Scientist: The target is CD209 antigen-like protein C from Cyprininae, possibly just one domain of it.

Its sequence is: PLVGKIPFSLLKRLFMAYLVVFIDGWTYYQSSLYFISSETKSWTESRRYCTERAADLIIINNREEQDFVKNISGVAKVWIGLTDIEVEGRWKWVDGSTLTSRFWASGQPNNYKGKEEDCALIHSPGWADFPCNDKHKWICEKSVLK

The starting design, a 71-residue minibinder, is: SRLAILEELRRSVEEKMATIDRMFGQAEAAGGEEDAEEAEEVARYYRKARAKFELNKRRIREDEEEIRRQQ

The two are predicted to dock like this:
């Protein structure tokens, strides 16, 4: 009888659910953990996802980090922790710091097409500004060493 | 200390690896009437997850070794 035994198909579904839900999918690189989503969300929803997990949207500090993030993003548009919502034209990272390294794609940022595009994302080969309400993949970062 | 933080993180990765190894082993041992394609899909996810944990473990250990060299 099956009373004391879990059927194989149920074990597989539980294992798959475990892999999807409980394997966090974070990648370690240079003293930080990075998470790139498979889902899409608005910039604000993406940021909330990260902060609920003791992280924030990624801050890109240097060329090595930009290259790593571009590599794991592939061809996807991926929200990063950069916005000019508070003061149009003055881009700030989610920690309040101003830009020190810039990897904007050619002709970016702009309010191209006449719409307010206040949030930044990775869009190969660099960054671009898009409406914050658009839904895209995102990348969280949390530092392992304080 | 920085080393203690990394050691704890590495142990956490090792614990997750042990968990998925055990769960995958239980699924294989159960056997049954499963579609071969479904079984292969599960194996692919397992291998992918395990490879990611192996990479994370290696990178963390490399940083631990670097810190030890500096001391």
């Amino acid at each position: 009888p099956l009373v004391g035994k879990i059927p194989f198909s149920l074990l597989k579904r539980l294992f798959m659910a475990y892999l999807v839900v409980f394997i966090d999918g974070w990648t370690y690189y240079q003293s930080s953990l990075y998470f790139i989503s498979s889902e899409t969300k608005s910039w604000t929803e993406s940021r909330r996802y990260c902060t609920e997990r003791a992280a924030d949207l990624i801050i890109i500090n240097n060329r090595e980090e930009q290259d790593f993030v571009k590599n794991i993003s592939g061809v996807a548009k991926v929200w990063i922790g950069l916005t000019d919502i508070e003061v149009e034209g003055r881009w700030k990272w989610v920690d309040g710091s101003t830009l020190t390294s810039r990897f904007w794609a050619s002709g970016q940022p702009n309010n191209y097409k006449g719409k307010e595009e206040d949030c930044a994302l990775i869009h190969s080969p660099g960054w671009a500004d898009f409406p914050c309400n658009d839904k895209h993949k995102w990348i969280c970062e949390k530092s392992v060493l304080k | 200390s920085r080393l203690a933080i990394l050691e704890e993180l590495r142990r956490s990765v090792e614990e997750k690896m042990a968990t998925i190894d055990r769960m995958f082993g239980q699924a294989e041992a159960a056997g049954g009437e499963e579609d071969a394609e479904e079984a292969e899909e599960v194996a692919r996810y397992y291998r992918k997850a395990r490879a990611k944990f192996e990479l994370n473990k290696r990178r963390i250990r490399e940083d631990e070794e670097e810190i030890r060299r500096q001391q």

What is the site like?

Colleague: It has a largely hydrophobic helical stretch, including target Phe8, Phe15 and Tyr18, and a strand bearing Tyr28, with loop residue Leu145 nearby. The binder meets them with two helices. All structures and binding changes here are computed predictions, not laboratory measurements.

Scientist: What happens with tyrosine in place of Phe24, in the binder's first helix?

Colleague: The candidate ranks about level with the start, which stays the current lead. Either ring rests against target Phe15, so the added hydroxyl seems to offer nothing.

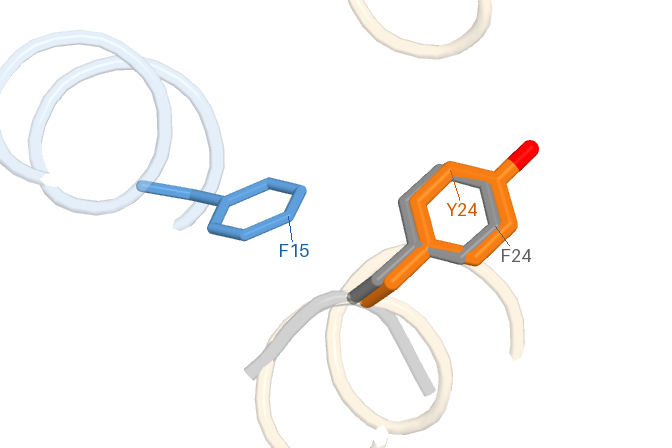
Tyrosine in place of binder Phe24 is shown by target Phe15, with the old side chain gray, the new one orange and the target blue. In every panel, a dashed line is a polar contact in that particular model; the description keeps to bonds found in a majority of the models.

Scientist: And glutamine in place of Arg59, in the second helix?

Colleague: That is less likely to bind, by the model. Arginine lies against target Tyr28 and hydrogen-bonds to its backbone. The shorter glutamine may not reach, but its complex is too uncertain to show that.

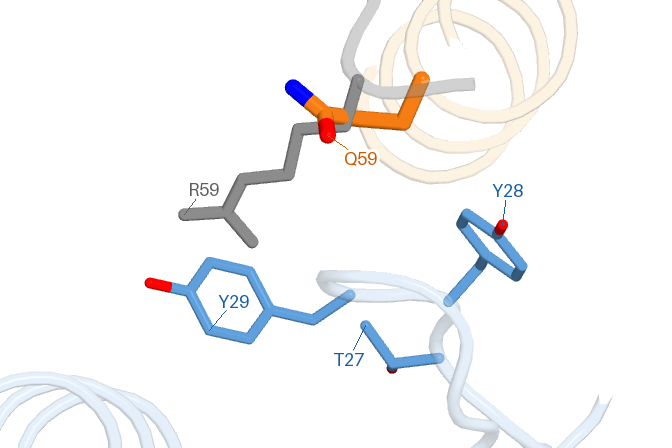
Glutamine in place of binder Arg59 is shown with target Thr27, Tyr28 and Tyr29.

Scientist: How about tyrosine in place of Arg2, early in the first helix?

Colleague: Predicted affinity is lower. Arginine touches target Leu145, and a rigid ring may fit there less readily than a flexible chain. This candidate has no reliable placement, so its contacts are unknown.

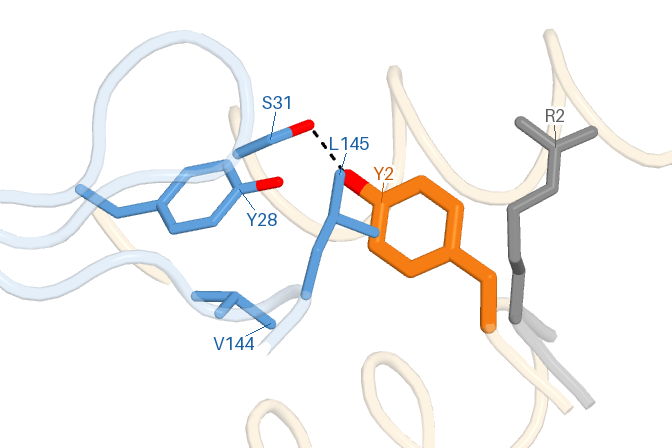
Tyrosine in place of binder Arg2 appears with target Tyr28, Ser31, Val144 and Leu145.

Scientist: Further along that helix, what does valine in place of Ala27 do?

Colleague: It ranks far better and becomes the current lead. Alanine only grazes target Phe8, Leu11 and Lys12, whereas valine nestles against Phe8, Leu11 and Phe15, probably filling a hydrophobic gap. Binder Gln26 also gains contact with target Leu11, and binder Asp35 and Glu38 with Phe8, though binder Ile5 loses target Val144.

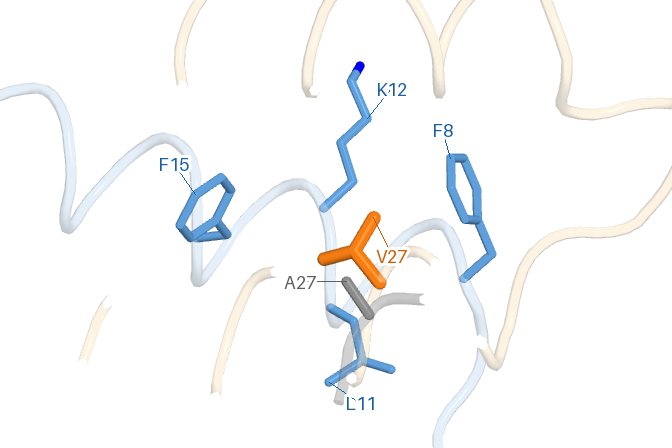
Valine in place of binder Ala27 is shown with target Phe8, Leu11, Lys12 and Phe15.

Scientist: Keeping Val27, what about leucine in place of Phe53, in the second helix?

Colleague: This is predicted to stabilize the complex, and it is carried forward. Both side chains meet target Phe22, while binder Asp63 gains a hydrogen bond to the backbone of target Ser31. The smaller leucine may let the helix settle more comfortably while keeping a hydrophobic contact.

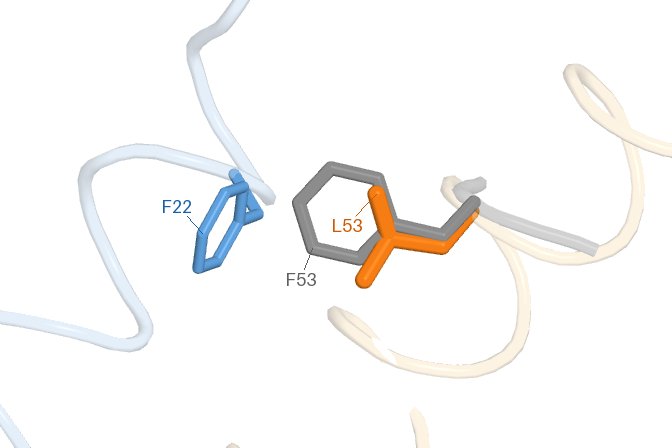
Leucine in place of binder Phe53 appears with target Phe22.

Scientist: And methionine in place of Tyr45, on the same helix?

Colleague: Predicted affinity is essentially unchanged, so Tyr45 stays. Tyrosine spans target Met16, Leu19, Val20 and Ile23, while methionine keeps only Met16, and binder Glu38 stops packing against target Lys12. New contacts, from binder Met23 to target Leu14 and binder Leu53 to target Ile23, may compensate.

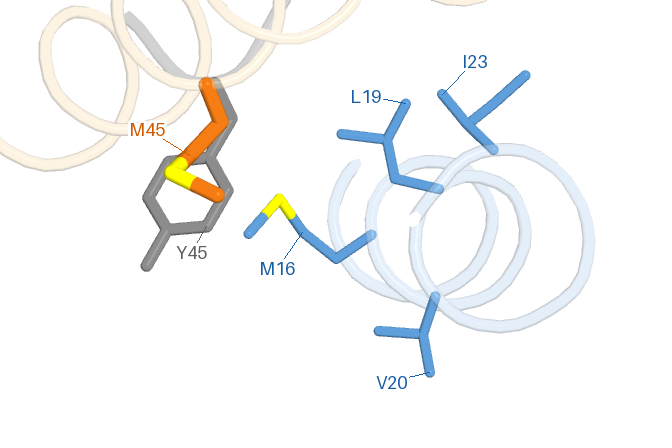
Methionine in place of binder Tyr45 is shown with target Met16, Leu19, Val20 and Ile23.

Scientist: What comes of methionine in place of Ala39, early in the second helix?

Colleague: By the model, it is more likely to bind, so Met39 joins Val27 and Leu53 in the current lead. The contacts don't explain why: alanine sits against target Phe8, and the larger methionine only brushes it.

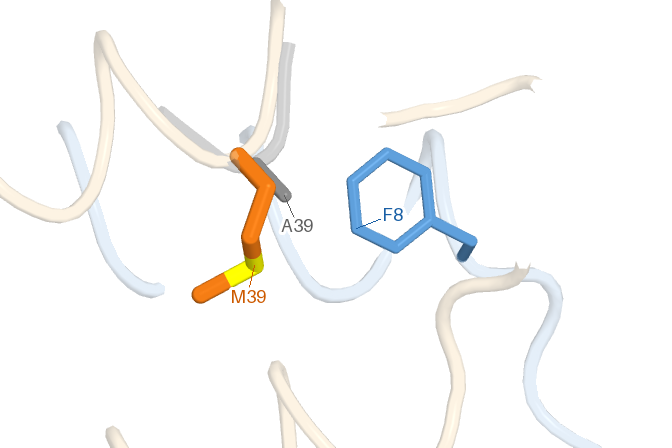
Methionine in place of binder Ala39 appears with target Phe8.

Scientist: On that background, how does isoleucine in place of Tyr45 fare?

Colleague: It ranks worse. Isoleucine keeps target Met16 and Leu19 but gives up Val20 and Ile23. Binder Glu41 also loses its salt bridge to target Lys12 and its contact with Met16. Methionine covers less than tyrosine too, so the difference may be that nothing offsets these losses.

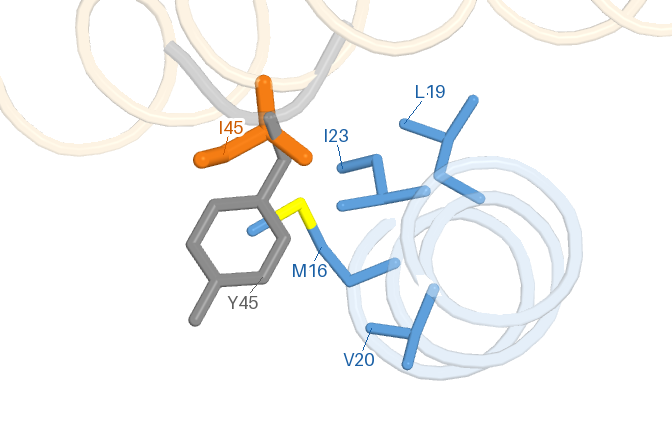
Isoleucine in place of binder Tyr45 is shown with target Met16, Leu19, Val20 and Ile23.

Scientist: Back in the first helix, what about isoleucine in place of Val27?

Colleague: That is predicted to destabilize the complex, so valine stays. Both touch target Phe8, Leu11 and Phe15, but binder Ile20 loses target Leu19 and Phe22. Binder Lys16 trades packing against Phe22 for a hydrogen bond to its backbone and a contact with target Ile23. The extra carbon may nudge the helix out of a snug fit.

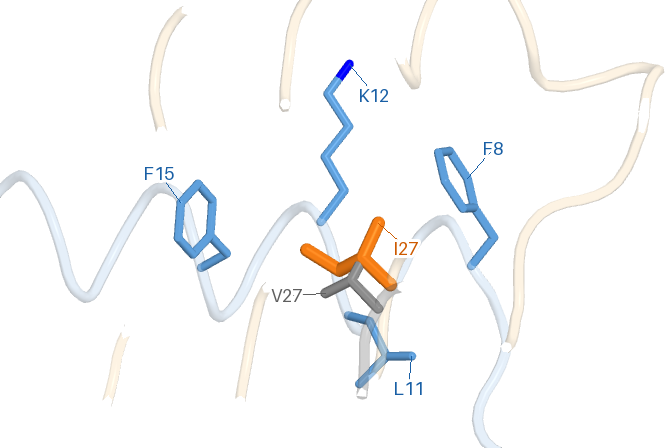
Isoleucine in place of binder Val27 appears with target Phe8, Leu11, Lys12 and Phe15.

Scientist: And isoleucine in place of Thr19, on the same helix?

Colleague: The ranking hardly moves, and threonine is retained. Both branched side chains lean on target Tyr18, which suggests that this contact needs neither the hydroxyl nor more hydrocarbon.

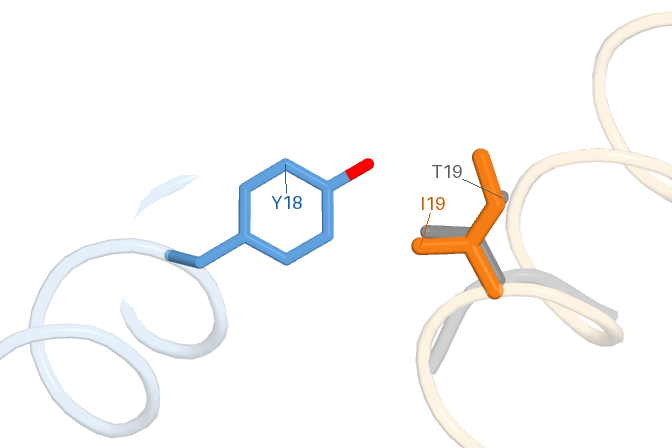
Isoleucine in place of binder Thr19 is shown with target Tyr18.

Scientist: What does tyrosine in place of Phe24 do in the current lead?

Colleague: It is about as likely to bind, by the model, and isn't adopted. As in the starting design, either ring meets target Phe15, and the hydroxyl adds no new contact.

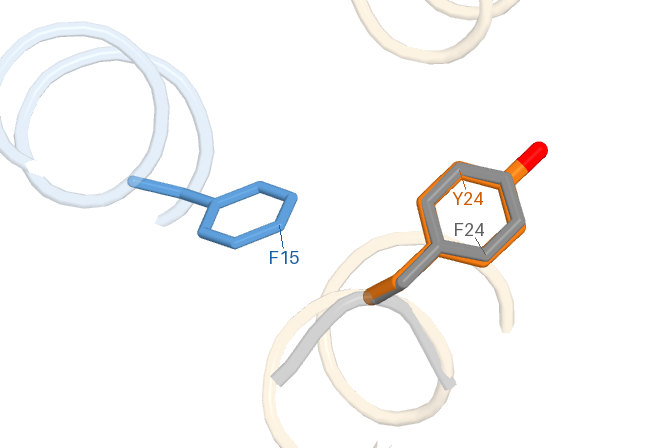
Tyrosine in place of binder Phe24 appears with target Phe15.

Scientist: Next door, how about leucine in place of Met23?

Colleague: Predicted affinity holds steady, so methionine stays. Leucine preserves the contacts with target Phe15 and Tyr18. Those aromatic rings apparently accept either medium-sized hydrophobic partner.

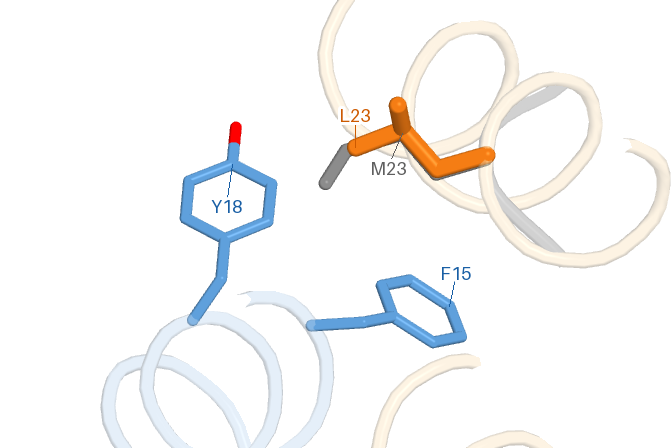
Leucine in place of binder Met23 is shown with target Phe15 and Tyr18.

Scientist: In the second helix, what happens with methionine in place of Lys52?

Colleague: The candidate ranks worse. Lysine hydrogen-bonds to target Thr27 and to the backbone at Ile23 and Gly25. Methionine, which has no amino group to donate those bonds, simply rests against Gly25. Packing also shifts elsewhere, but the missing polar contacts are the likeliest cause.

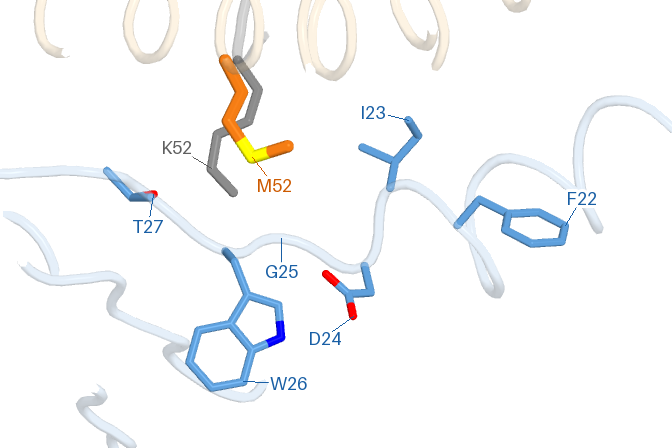
Methionine in place of binder Lys52 appears with target Phe22 through Thr27.

Scientist: And glutamine in place of Phe24, in the first helix?

Colleague: It is predicted to leave the complex about as stable, and the current lead stands. Glutamine still reaches target Phe15, although binder Val27 loses target Phe8. An aromatic ring seems unnecessary at this position.

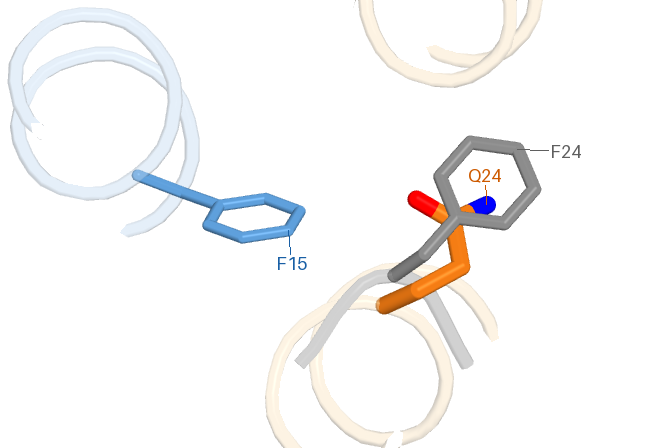
Glutamine in place of binder Phe24 is shown with target Phe15.

Scientist: What about glycine in place of Ile60, in the second helix?

Colleague: Predicted affinity is far lower. Isoleucine presses against target Tyr28. Glycine removes that hydrophobic side chain and tends to loosen helices, and either effect could matter. The modelled complex is too uncertain to read new contacts from.

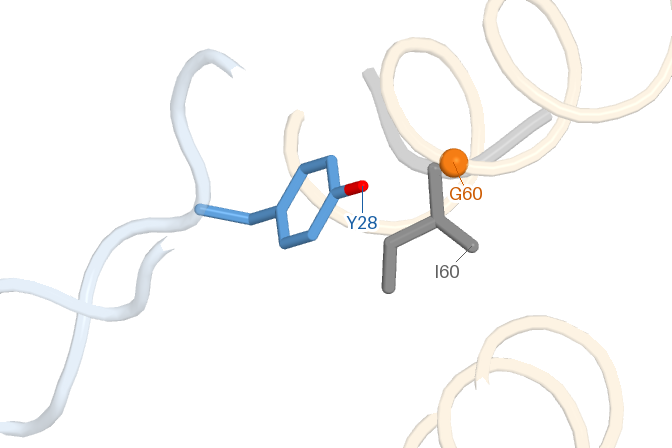
Glycine in place of binder Ile60 appears with target Tyr28.

Scientist: Earlier in that helix, how does tyrosine in place of Val42 fare?

Colleague: It is predicted to destabilize the complex greatly. Valine fits among target Lys12, Phe15 and Met16, and tyrosine loses Phe15. Binder Ile20 also leaves target Phe15 and Phe22 for Ile23, and binder Asp35 loses target Phe8. The ring is probably too bulky, shifting the binder across the site.

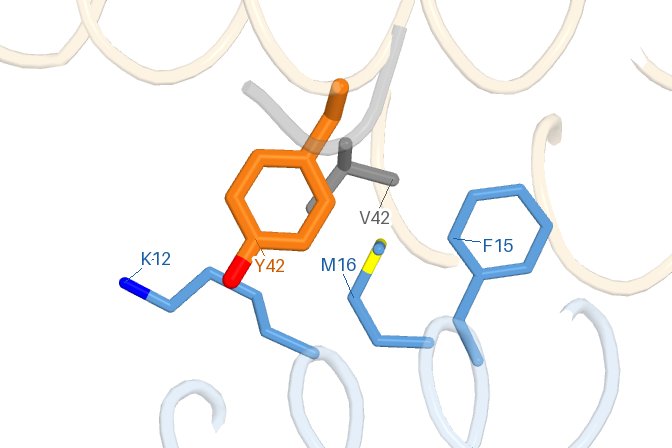
Tyrosine in place of binder Val42 is shown with target Lys12, Phe15 and Met16.

Scientist: And arginine in place of Asp63, further along the second helix?

Colleague: By the model, that is far less likely to bind. Aspartate touches target Tyr28 and hydrogen-bonds to it and to the backbone of Ser31. Arginine bonds to Ser31 and reaches target Leu145, but abandons Tyr28. Binder Ile5 loses Leu145, and binder Tyr45 loses target Leu19. A long, positive donor appears to be a poor replacement for this short acceptor.

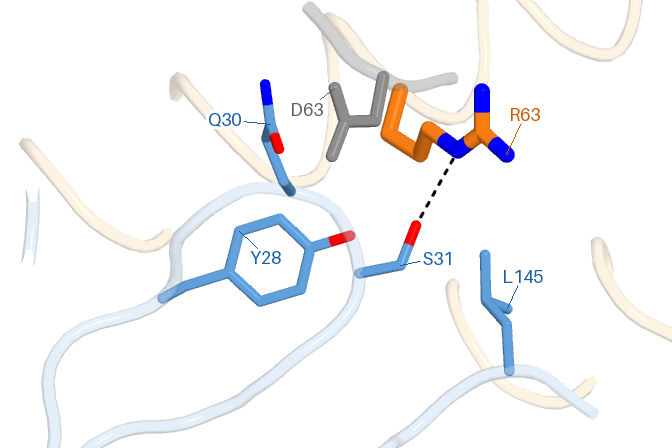
Arginine in place of binder Asp63 appears with target Tyr28, Gln30, Ser31 and Leu145.

Scientist: What does leucine in place of Arg59 do, a turn away?

Colleague: It ranks worse. Leucine still touches target Tyr28 but loses the hydrogen bond to its backbone and the contact with Tyr29. Binder Asn56 also loses target Thr27, and binder Asp63 its bond to target Ser31. Together with the glutamine result, this suggests that both reach and hydrogen bonding matter.

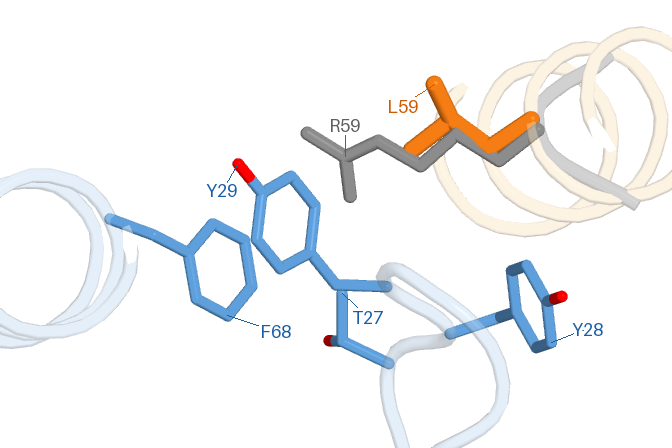
Leucine in place of binder Arg59 is shown with target Thr27, Tyr28, Tyr29 and Phe68.

Scientist: Which candidate is best overall?

Colleague: The one with valine in place of Ala27, methionine in place of Ala39 and leucine in place of Phe53. It ranks far better than the start, and its interface is predicted with confidence.

Its sequence is: SRLAILEELRRSVEEKMATIDRMFGQVEAAGGEEDAEEMEEVARYYRKARAKLELNKRRIREDEEEIRRQQ

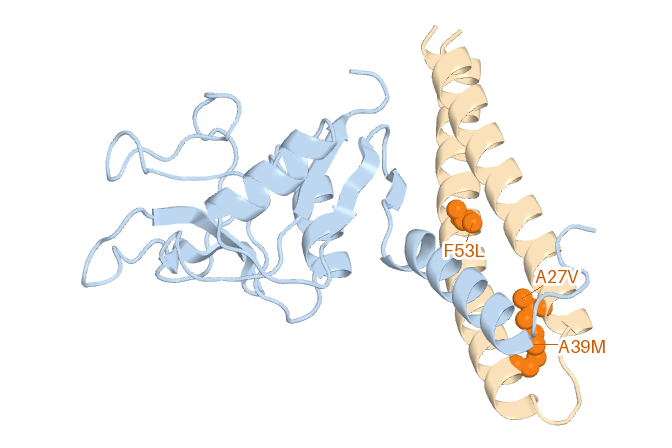
The whole final complex shows the target in pale blue and the binder in pale orange, with side chains that differ from the start as orange spheres.

Scientist: So what does this target want from a binder?

Colleague: Along the target's helical stretch, the predictions favor hydrophobic side chains of closely matched size. Binder Val27 suits target Phe8, Leu11 and Phe15 better than alanine or isoleucine does, and position 42 strongly prefers valine to tyrosine. Binder Leu53 is favored against target Phe22, and binder Met39 helps for no evident reason. Position 45 takes tyrosine or methionine over isoleucine, while positions 19, 23 and 24 tolerate the substitutions tried.

Around the target's strand, the predictions favor hydrogen bonds from binder Lys52, Arg59 and Asp63, with hydrophobic Ile60 against target Tyr28, and binder Arg2 over tyrosine by target Leu145. Binder Asn56 also bonds to the target backbone, though no candidate varies it. The changes to avoid there are swapping the long donors for shorter or nonpolar residues and, above all, removing Ile60's side chain or replacing Asp63 with arginine.